Mutating a minibinder against a Paracoccaceae single Cache domain 2-containing protein

Target sequence: MRAPHLTAFIVATAATVSPVAAPATDATAGDFGTRAEAVTLAEALMDRIDREGLQAGIDAVFDRAGPYAATRLGVNLFAGPVLIADNREPEMVAAPFDRTPDMTGEPAWPRIVEALGKGTDAELTWYHYDTQAPYDYRCVVRGASSIDALVMICR

Starting binder, 92 residues: MKELKEAIEDLMKGEDYDRDLVKAMDKVIMIKMQLEANGPSEEVLEEAEEALELMEKVREKIKKEAPEFLSIFDRNIEAVKELKEKIEEALE

Predicted structure:
């Protein structure tokens, strides 16, 4: 970038030399979508659960005409530590995440709860939805205020 | 809903149910691990059959003690059956 009257070389040389050391932009995007997309979908799902109840949230996740069928993100709904809806891996439904390890060998639930409390992303290592190779998911976590439900959306 | 959450909580108080469920889900995870590492095999197919047997045992407890969870658990069973069928097809 060249600033026409401002000796743009300062900006351009700084951009070509210094910022190159920050190639890891994966914190905001993943193979399946962006954090912003995950936040939008998580908050919409929470709003539906708060207005219409937990069953409506489950139905929305599995609705083949709805937004959770259209996204590539992993959309997960929990009642306590038990997975009760999963748009990408329905075979994992019923898993008690407080006792079911991810690929790190440790249960993921404590990390999910910590992320909720800190307002940060949960980090899970699991099979990539397309390639089945190990992949580091970053997951937005939100709690539904009325019923102890937890939404987790992974990119 | 409150009724579904309460049913799950009541079921989780029964440690025998929780133990059998954890074993079943451990087998599902092992199947996914083995498929990634080694591809389909008769050993992986046998694990899928064993997982389904445990799930049917757990299903009988859910039907009796927490029927509100049954439709969710049946969705899980169907997904594992589909996984088993894919393993069978790949071995042929």
């Amino acid at each position: 970038m060249r600033a026409p009257h401002l000796t743009a070389f300062i900006v351009a040389t700084a951009a070509t030399v210094s910022p190159v050391a920050a190639p890891a932009t994966d914190a905001t995007a993943g193979d399946f979508g962006t954090r912003a997309e995950a936040v939008t979908l998580a908050e919409a799902l929470m709003d539906r659960i708060d207005r219409e109840g937990l069953q409506a949230g489950i139905d929305a996740v599995f609705d083949r005409a709805g937004p959770y069928a259209a996204t590539r993100l992993g959309v997960n709904l929990f009642a306590g530590p038990v997975l009760i809806a999963d748009n990408r891996e329905p075979e994992m439904v019923a898993a008690p995440f407080d006792r079911t390890p991810d690929m790190t060998g440790e249960p993921a639930w404590p990390r999910i709860v910590e992320a909720l409390g800190k307002g940060t992303d949960a980090e899970l290592t699991w099979y990539h939805y397309d390639t089945q190779a190990p992949y580091d998911y970053r997951c937005v976590v939100r709690g539904a205020s009325s019923i102890d439900a937890l939404v987790m959306i992974c990119r | 809903m409150k009724e579904l959450k309460e049913a799950i909580e009541d079921l989780m108080k029964g440690e025998d149910y929780d133990r059998d469920l954890v074993k079943a889900m451990d087998k599902v995870i092992m199947i996914k691990m083995q498929l990634e590492a080694n591809g389909p095999s008769e050993e992986v197919l046998e694990e899928a059959e064993e997982a389904l047997e445990l799930m049917e045992k757990v299903r009988e407890k859910i039907k009796k003690e927490a029927p509100e969870f049954l439709s969710i658990f049946d969705r899980n069973i169907e997904a594992v059956k589909e996984l088993k069928e894919k393993i069978e097809e790949a071995l042929e």

The site on this Cache domain protein included a helical patch (Leu54 to Phe62), strand residues Val82, Ile84, Trp126 and Tyr127, and the stretch from Glu89 to Thr100. The binder met it with helices 1, 2 and 4. Nothing was measured in the lab: every structure and outcome here is a computed prediction. Each design was built on, and compared with, the best so far, called the template.

Design 1. With Ile72Lys, the binder was predicted to rank far below the template. Ile72, on helix 4, had rested against the target's Ile58 and Ile84, and with lysine no reliable binding arrangement emerged. A charge among these aliphatic side chains probably lost its hydration without gaining a partner.

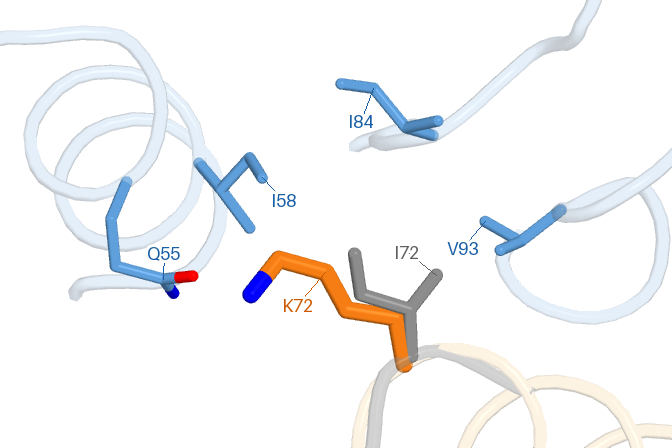
Ile72Lys overlaid on the earlier pose, with the old side chain gray, the new one orange, and target Gln55, Ile58, Ile84 and Val93 blue. Throughout, dashed lines are the polar contacts of just the one model drawn; a bond that most other predictions lack is treated as absent in the text.

Design 2. For Leu21Ser, predicted binding deteriorated sharply. Leu21, on helix 2, had covered target Ala94, whereas the serine variant could not be placed on the target with confidence. A small hydroxyl side chain presumably left this nonpolar loop surface unfilled.

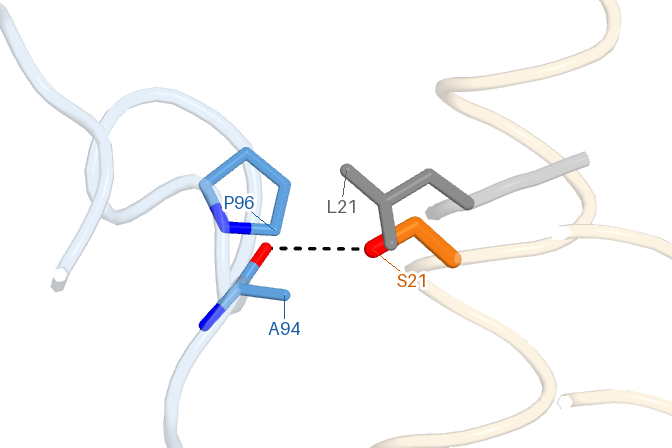
Leu21Ser beside target Ala94 and Pro96.

Design 3. The Glu36Asn+Ile72Val variant was predicted to bind tighter and became the template. On helix 2, Asn36 kept the glutamate's contact with target Tyr127 and added Gln132. Val72 still met target Ile84 but no longer reached Ile58. Binder Lys5 gained target Ala79, while binder Lys32 left Tyr127. Neither mutation could be credited alone, but position 72 evidently accepted a smaller side chain that stayed nonpolar.

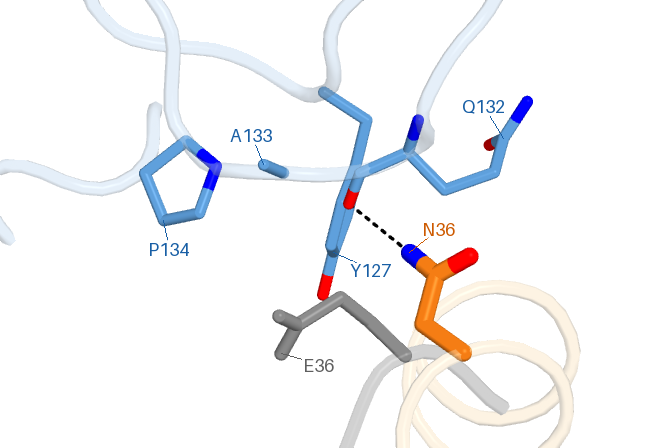
Glu36Asn with target Tyr127, Gln132, Ala133 and Pro134.

Design 4. Asp18Ile left the binder ranked alongside the template in predicted binding, and was not kept. On helix 2, a salt bridge to target Arg99 gave way to packing against the same arginine, and binder Glu9 came near the like-charged target Asp148. The bridge appeared dispensable, perhaps because nonpolar contact made up for it.

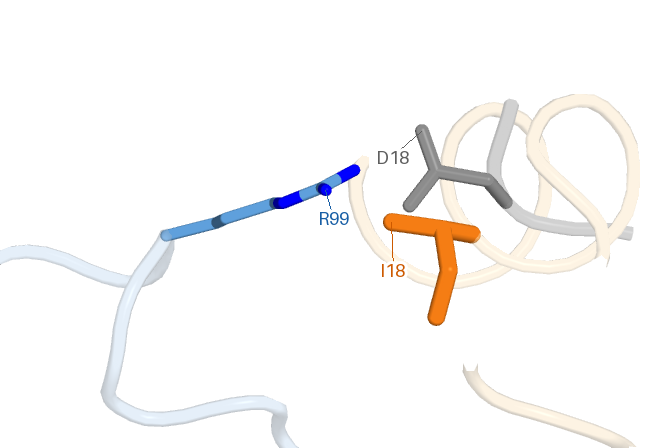
Asp18Ile next to target Arg99.

Design 5. Leu4Arg made predicted binding deteriorate. Leu4, on helix 1, had lain against target Leu54; arginine kept that contact and reached Ile147, but the binder shifted. Its Tyr17 picked up target Pro96 and Asp98, while its Lys5, Ile8 and Asp18 lost target Ala79, Val82 and Arg99, respectively. The long, charged side chain seemed to unseat helix 1 from a nonpolar patch.

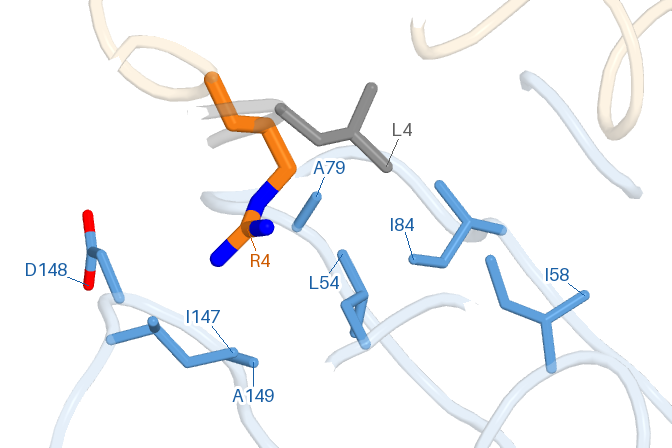
Leu4Arg among target Leu54, Ile58, Ala79, Ile84, Ile147, Asp148 and Ala149.

Design 6. The Asn36Met variant and the template were predicted to bind about equally, so asparagine stayed. Methionine lay against target Tyr127 and Gln132 just as asparagine had, suggesting that this position did not require a polar side chain.

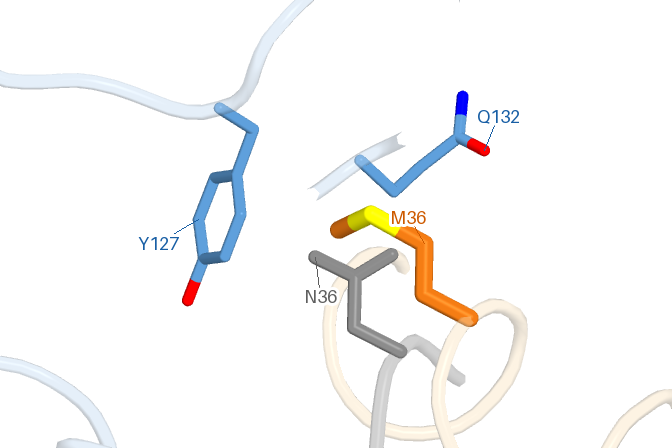
Asn36Met beside target Tyr127 and Gln132.

Design 7. With Val28Glu, the binder was predicted to rank below the template. Val28, on helix 2, had leaned on target Glu91, which the new glutamate only grazed, plausibly because like charges repel. Binder Ile29 lost target Met92 and binder Val80 lost Glu91, although binder Asn76 gained a hydrogen bond to the Glu91 backbone.

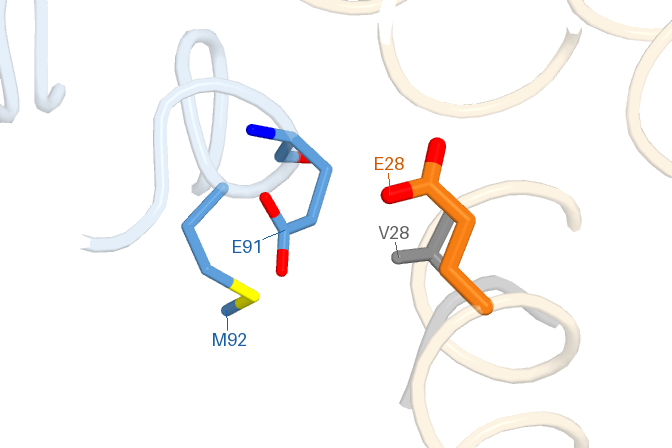
Val28Glu facing target Glu91 and Met92.

Design 8. For Val28Tyr, predicted binding fell steeply. Tyrosine reached target Met92 as well as Glu91, but binder Ile29 lost Met92 and binder Lys32 lost its salt bridge to Glu91. New contacts from Lys32 to target Tyr127 and from binder Asn76 to the Glu91 backbone did not compensate. Both replacements for Val28 were larger and more polar, and both disturbed neighbors, suggesting a cramped position.

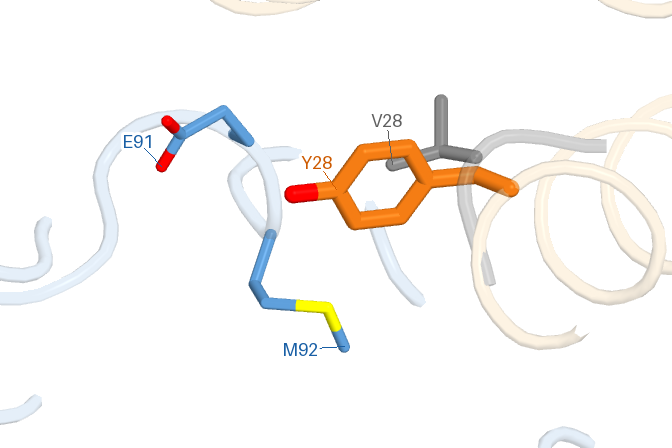
Val28Tyr facing target Glu91 and Met92.

Design 9. The Asn76Gly variant was expected to bind tighter and became the template. Asn76, on helix 4, had touched target Val93 and hydrogen-bonded to its backbone; glycine merely brushed Pro90 and Val93. The contacts did not explain the gain, and glycine usually destabilizes helices. Removing the side chain may have let the surfaces settle together.

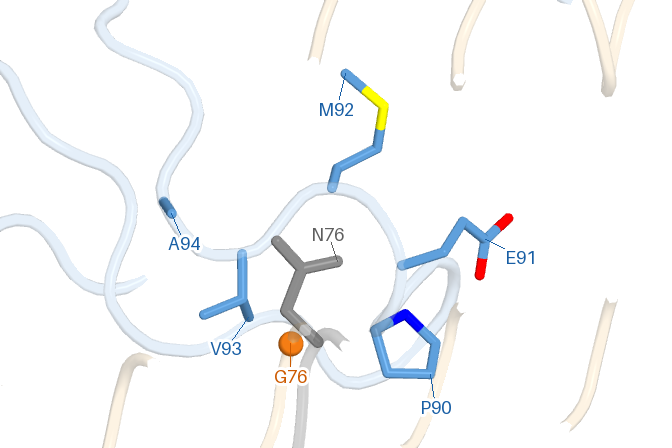
Asn76Gly near target Pro90, Glu91, Met92, Val93 and Ala94.

Design 10. With Met25Phe, the binder was predicted to rank above the template, and replaced it. On helix 2, methionine had touched target Met92 and Ala95; phenylalanine kept both and added Val93 and Ala94. The broad, rigid ring probably covered this hydrophobic stretch more completely, outweighing the lost contact between binder Val28 and target Glu91.

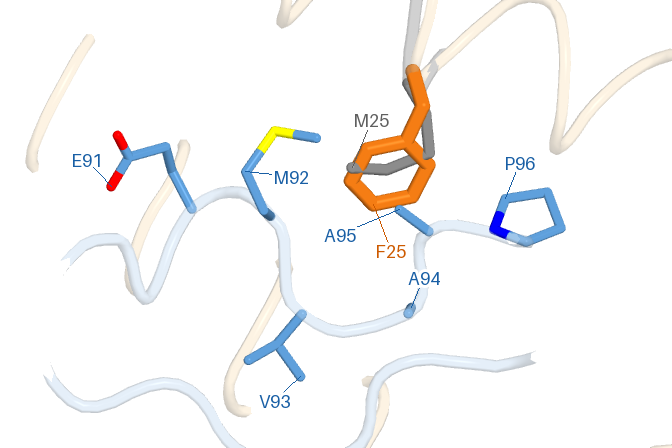
Met25Phe against the target stretch from Glu91 to Pro96.

Design 11. Under Leu83Phe, predicted binding deteriorated. Leu83, on helix 4, had made no lasting contact with the target, and phenylalanine only skimmed target Glu91. That small change did not account for the loss, though the ring may have strained the binder's own packing.

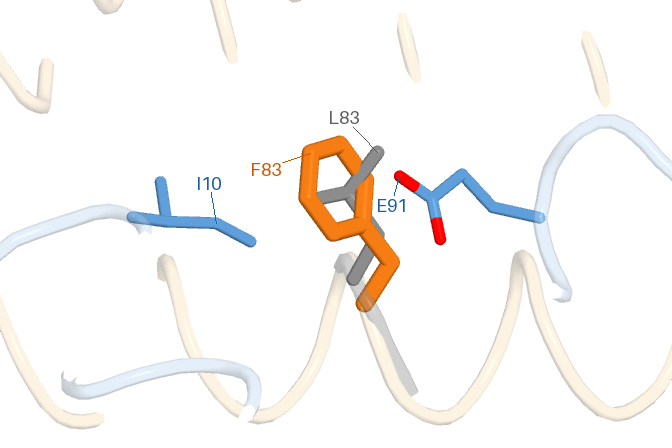
Leu83Phe, with the old binder overlaid on the new pose, and target Ile10 and Glu91.

Design 12. The Ser71Asn+Arg75His variant was predicted to bind about as well as the template and was not kept. On helix 4, Asn71 hardly reached target Gln55, like the serine before it. His75 gave up the arginine's salt bridge to target Asp59 but stayed against Phe62. Binder Val72 gained target Ile58, and binder Lys5 lost target Gly80. The bridge seemed to add little.

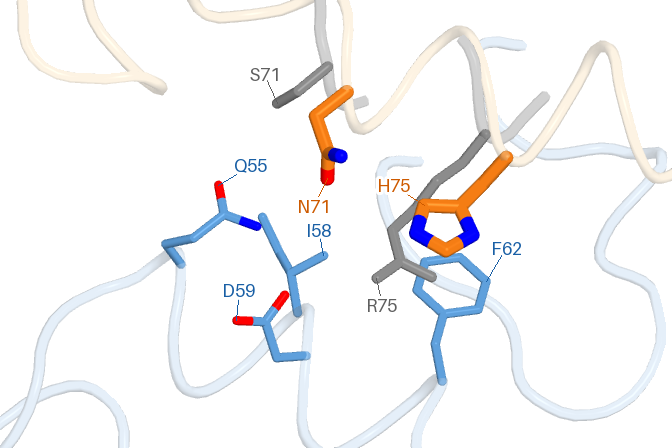
Ser71Asn+Arg75His with target Gln55, Ile58, Asp59 and Phe62.

Design 13. With Asp18Tyr+Phe25Val, the binder was predicted to rank below the template. Tyr18 traded the salt bridge for packing on target Pro96 and Arg99. Val25 kept only target Ala95, giving up Met92, Val93 and Ala94, while binder Val28 regained target Glu91. Since position 18 had tolerated isoleucine, losing the ring at 25 was the likelier cause, though neither mutation was tested alone.

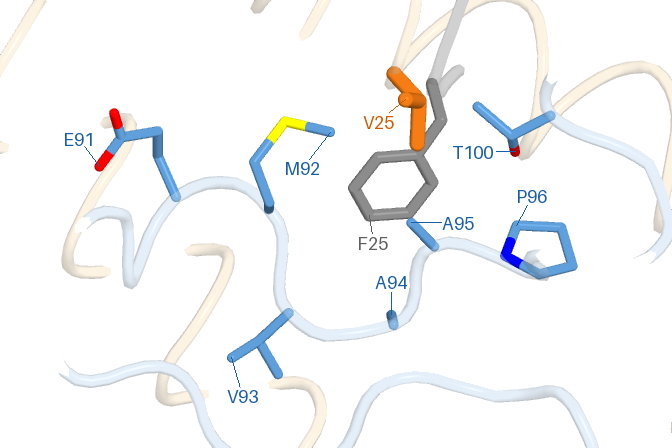
Phe25Val with target Glu91 through Pro96 and Thr100.

Design 14. For Asp18Ile+Arg75His, predicted binding was essentially unchanged, and the template stayed. The salt bridges to target Arg99 and Asp59 both disappeared, but Ile18 still lay against Arg99 and His75 against target Phe62. Packing appeared to suffice at both positions.

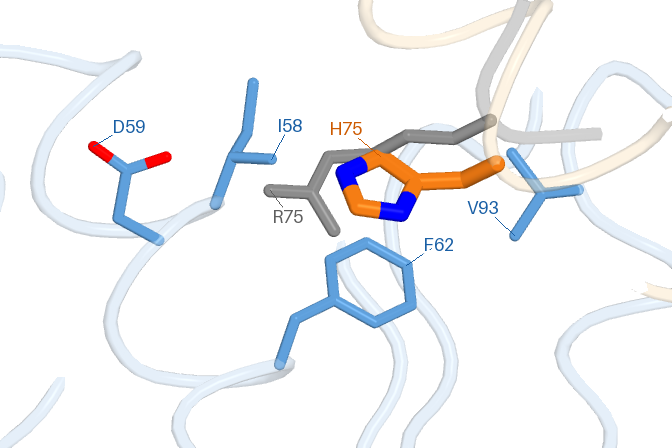
Arg75His near target Ile58, Asp59, Phe62 and Val93.

Design 15. The Met33Lys+Leu83Phe variant was predicted to bind more weakly than the template. Met33, on helix 2, had rested on target Tyr127; lysine scarcely reached it, and binder Lys32 took up contact there. Phe83 now pressed on target Glu91, and binder Met12 lost target Pro81. Leu83Phe had been unfavorable alone, so the cost of Met33Lys remained uncertain.

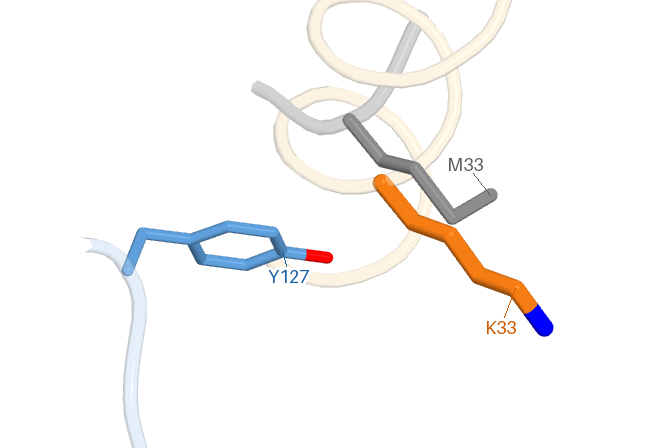
Met33Lys beside target Tyr127.

The best binder overall was design 10, carrying Met25Phe+Glu36Asn+Ile72Val+Asn76Gly. It was predicted to bind far better than the start, with a confidently modelled interface.

Final sequence: MKELKEAIEDLMKGEDYDRDLVKAFDKVIMIKMQLNANGPSEEVLEEAEEALELMEKVREKIKKEAPEFLSVFDRGIEAVKELKEKIEEALE

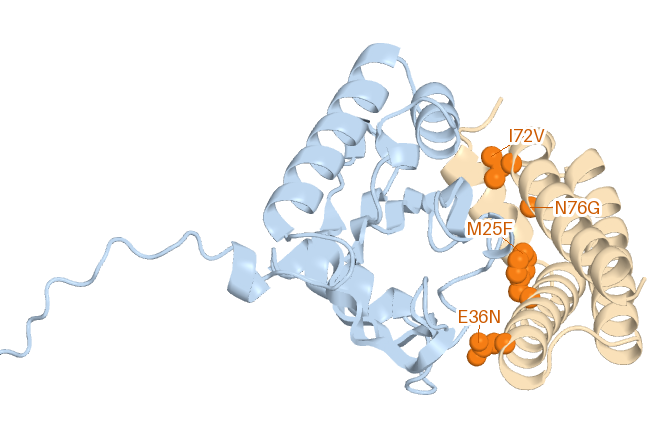
The final complex, with the target pale blue, the binder pale orange, and side chains that differ from the start as orange spheres.

For this target, the predictions favored hydrophobic cover of the stretch from Met92 to Pro96, supplied by an aromatic ring at binder position 25 and leucine at 21. They also favored aliphatic side chains at binder 72, against target Ile84, and at binder 4, against target Leu54. Beside these, binder 28 did best as a compact valine and 76 as glycine. Binder Lys32 paired with target Glu89 and Glu91, and binder Ile29 and Met33 covered target Trp126 and Tyr127, though their separate contributions were not established.

Binder positions 18, 36, 71 and 75 accepted substitutions, and the salt bridges to target Arg99 and Asp59 looked optional. The predictions argued against positive charge at binder 4 or 72, serine at 21, an acid or a bulky ring at 28, phenylalanine at 83, and probably a small side chain at 25.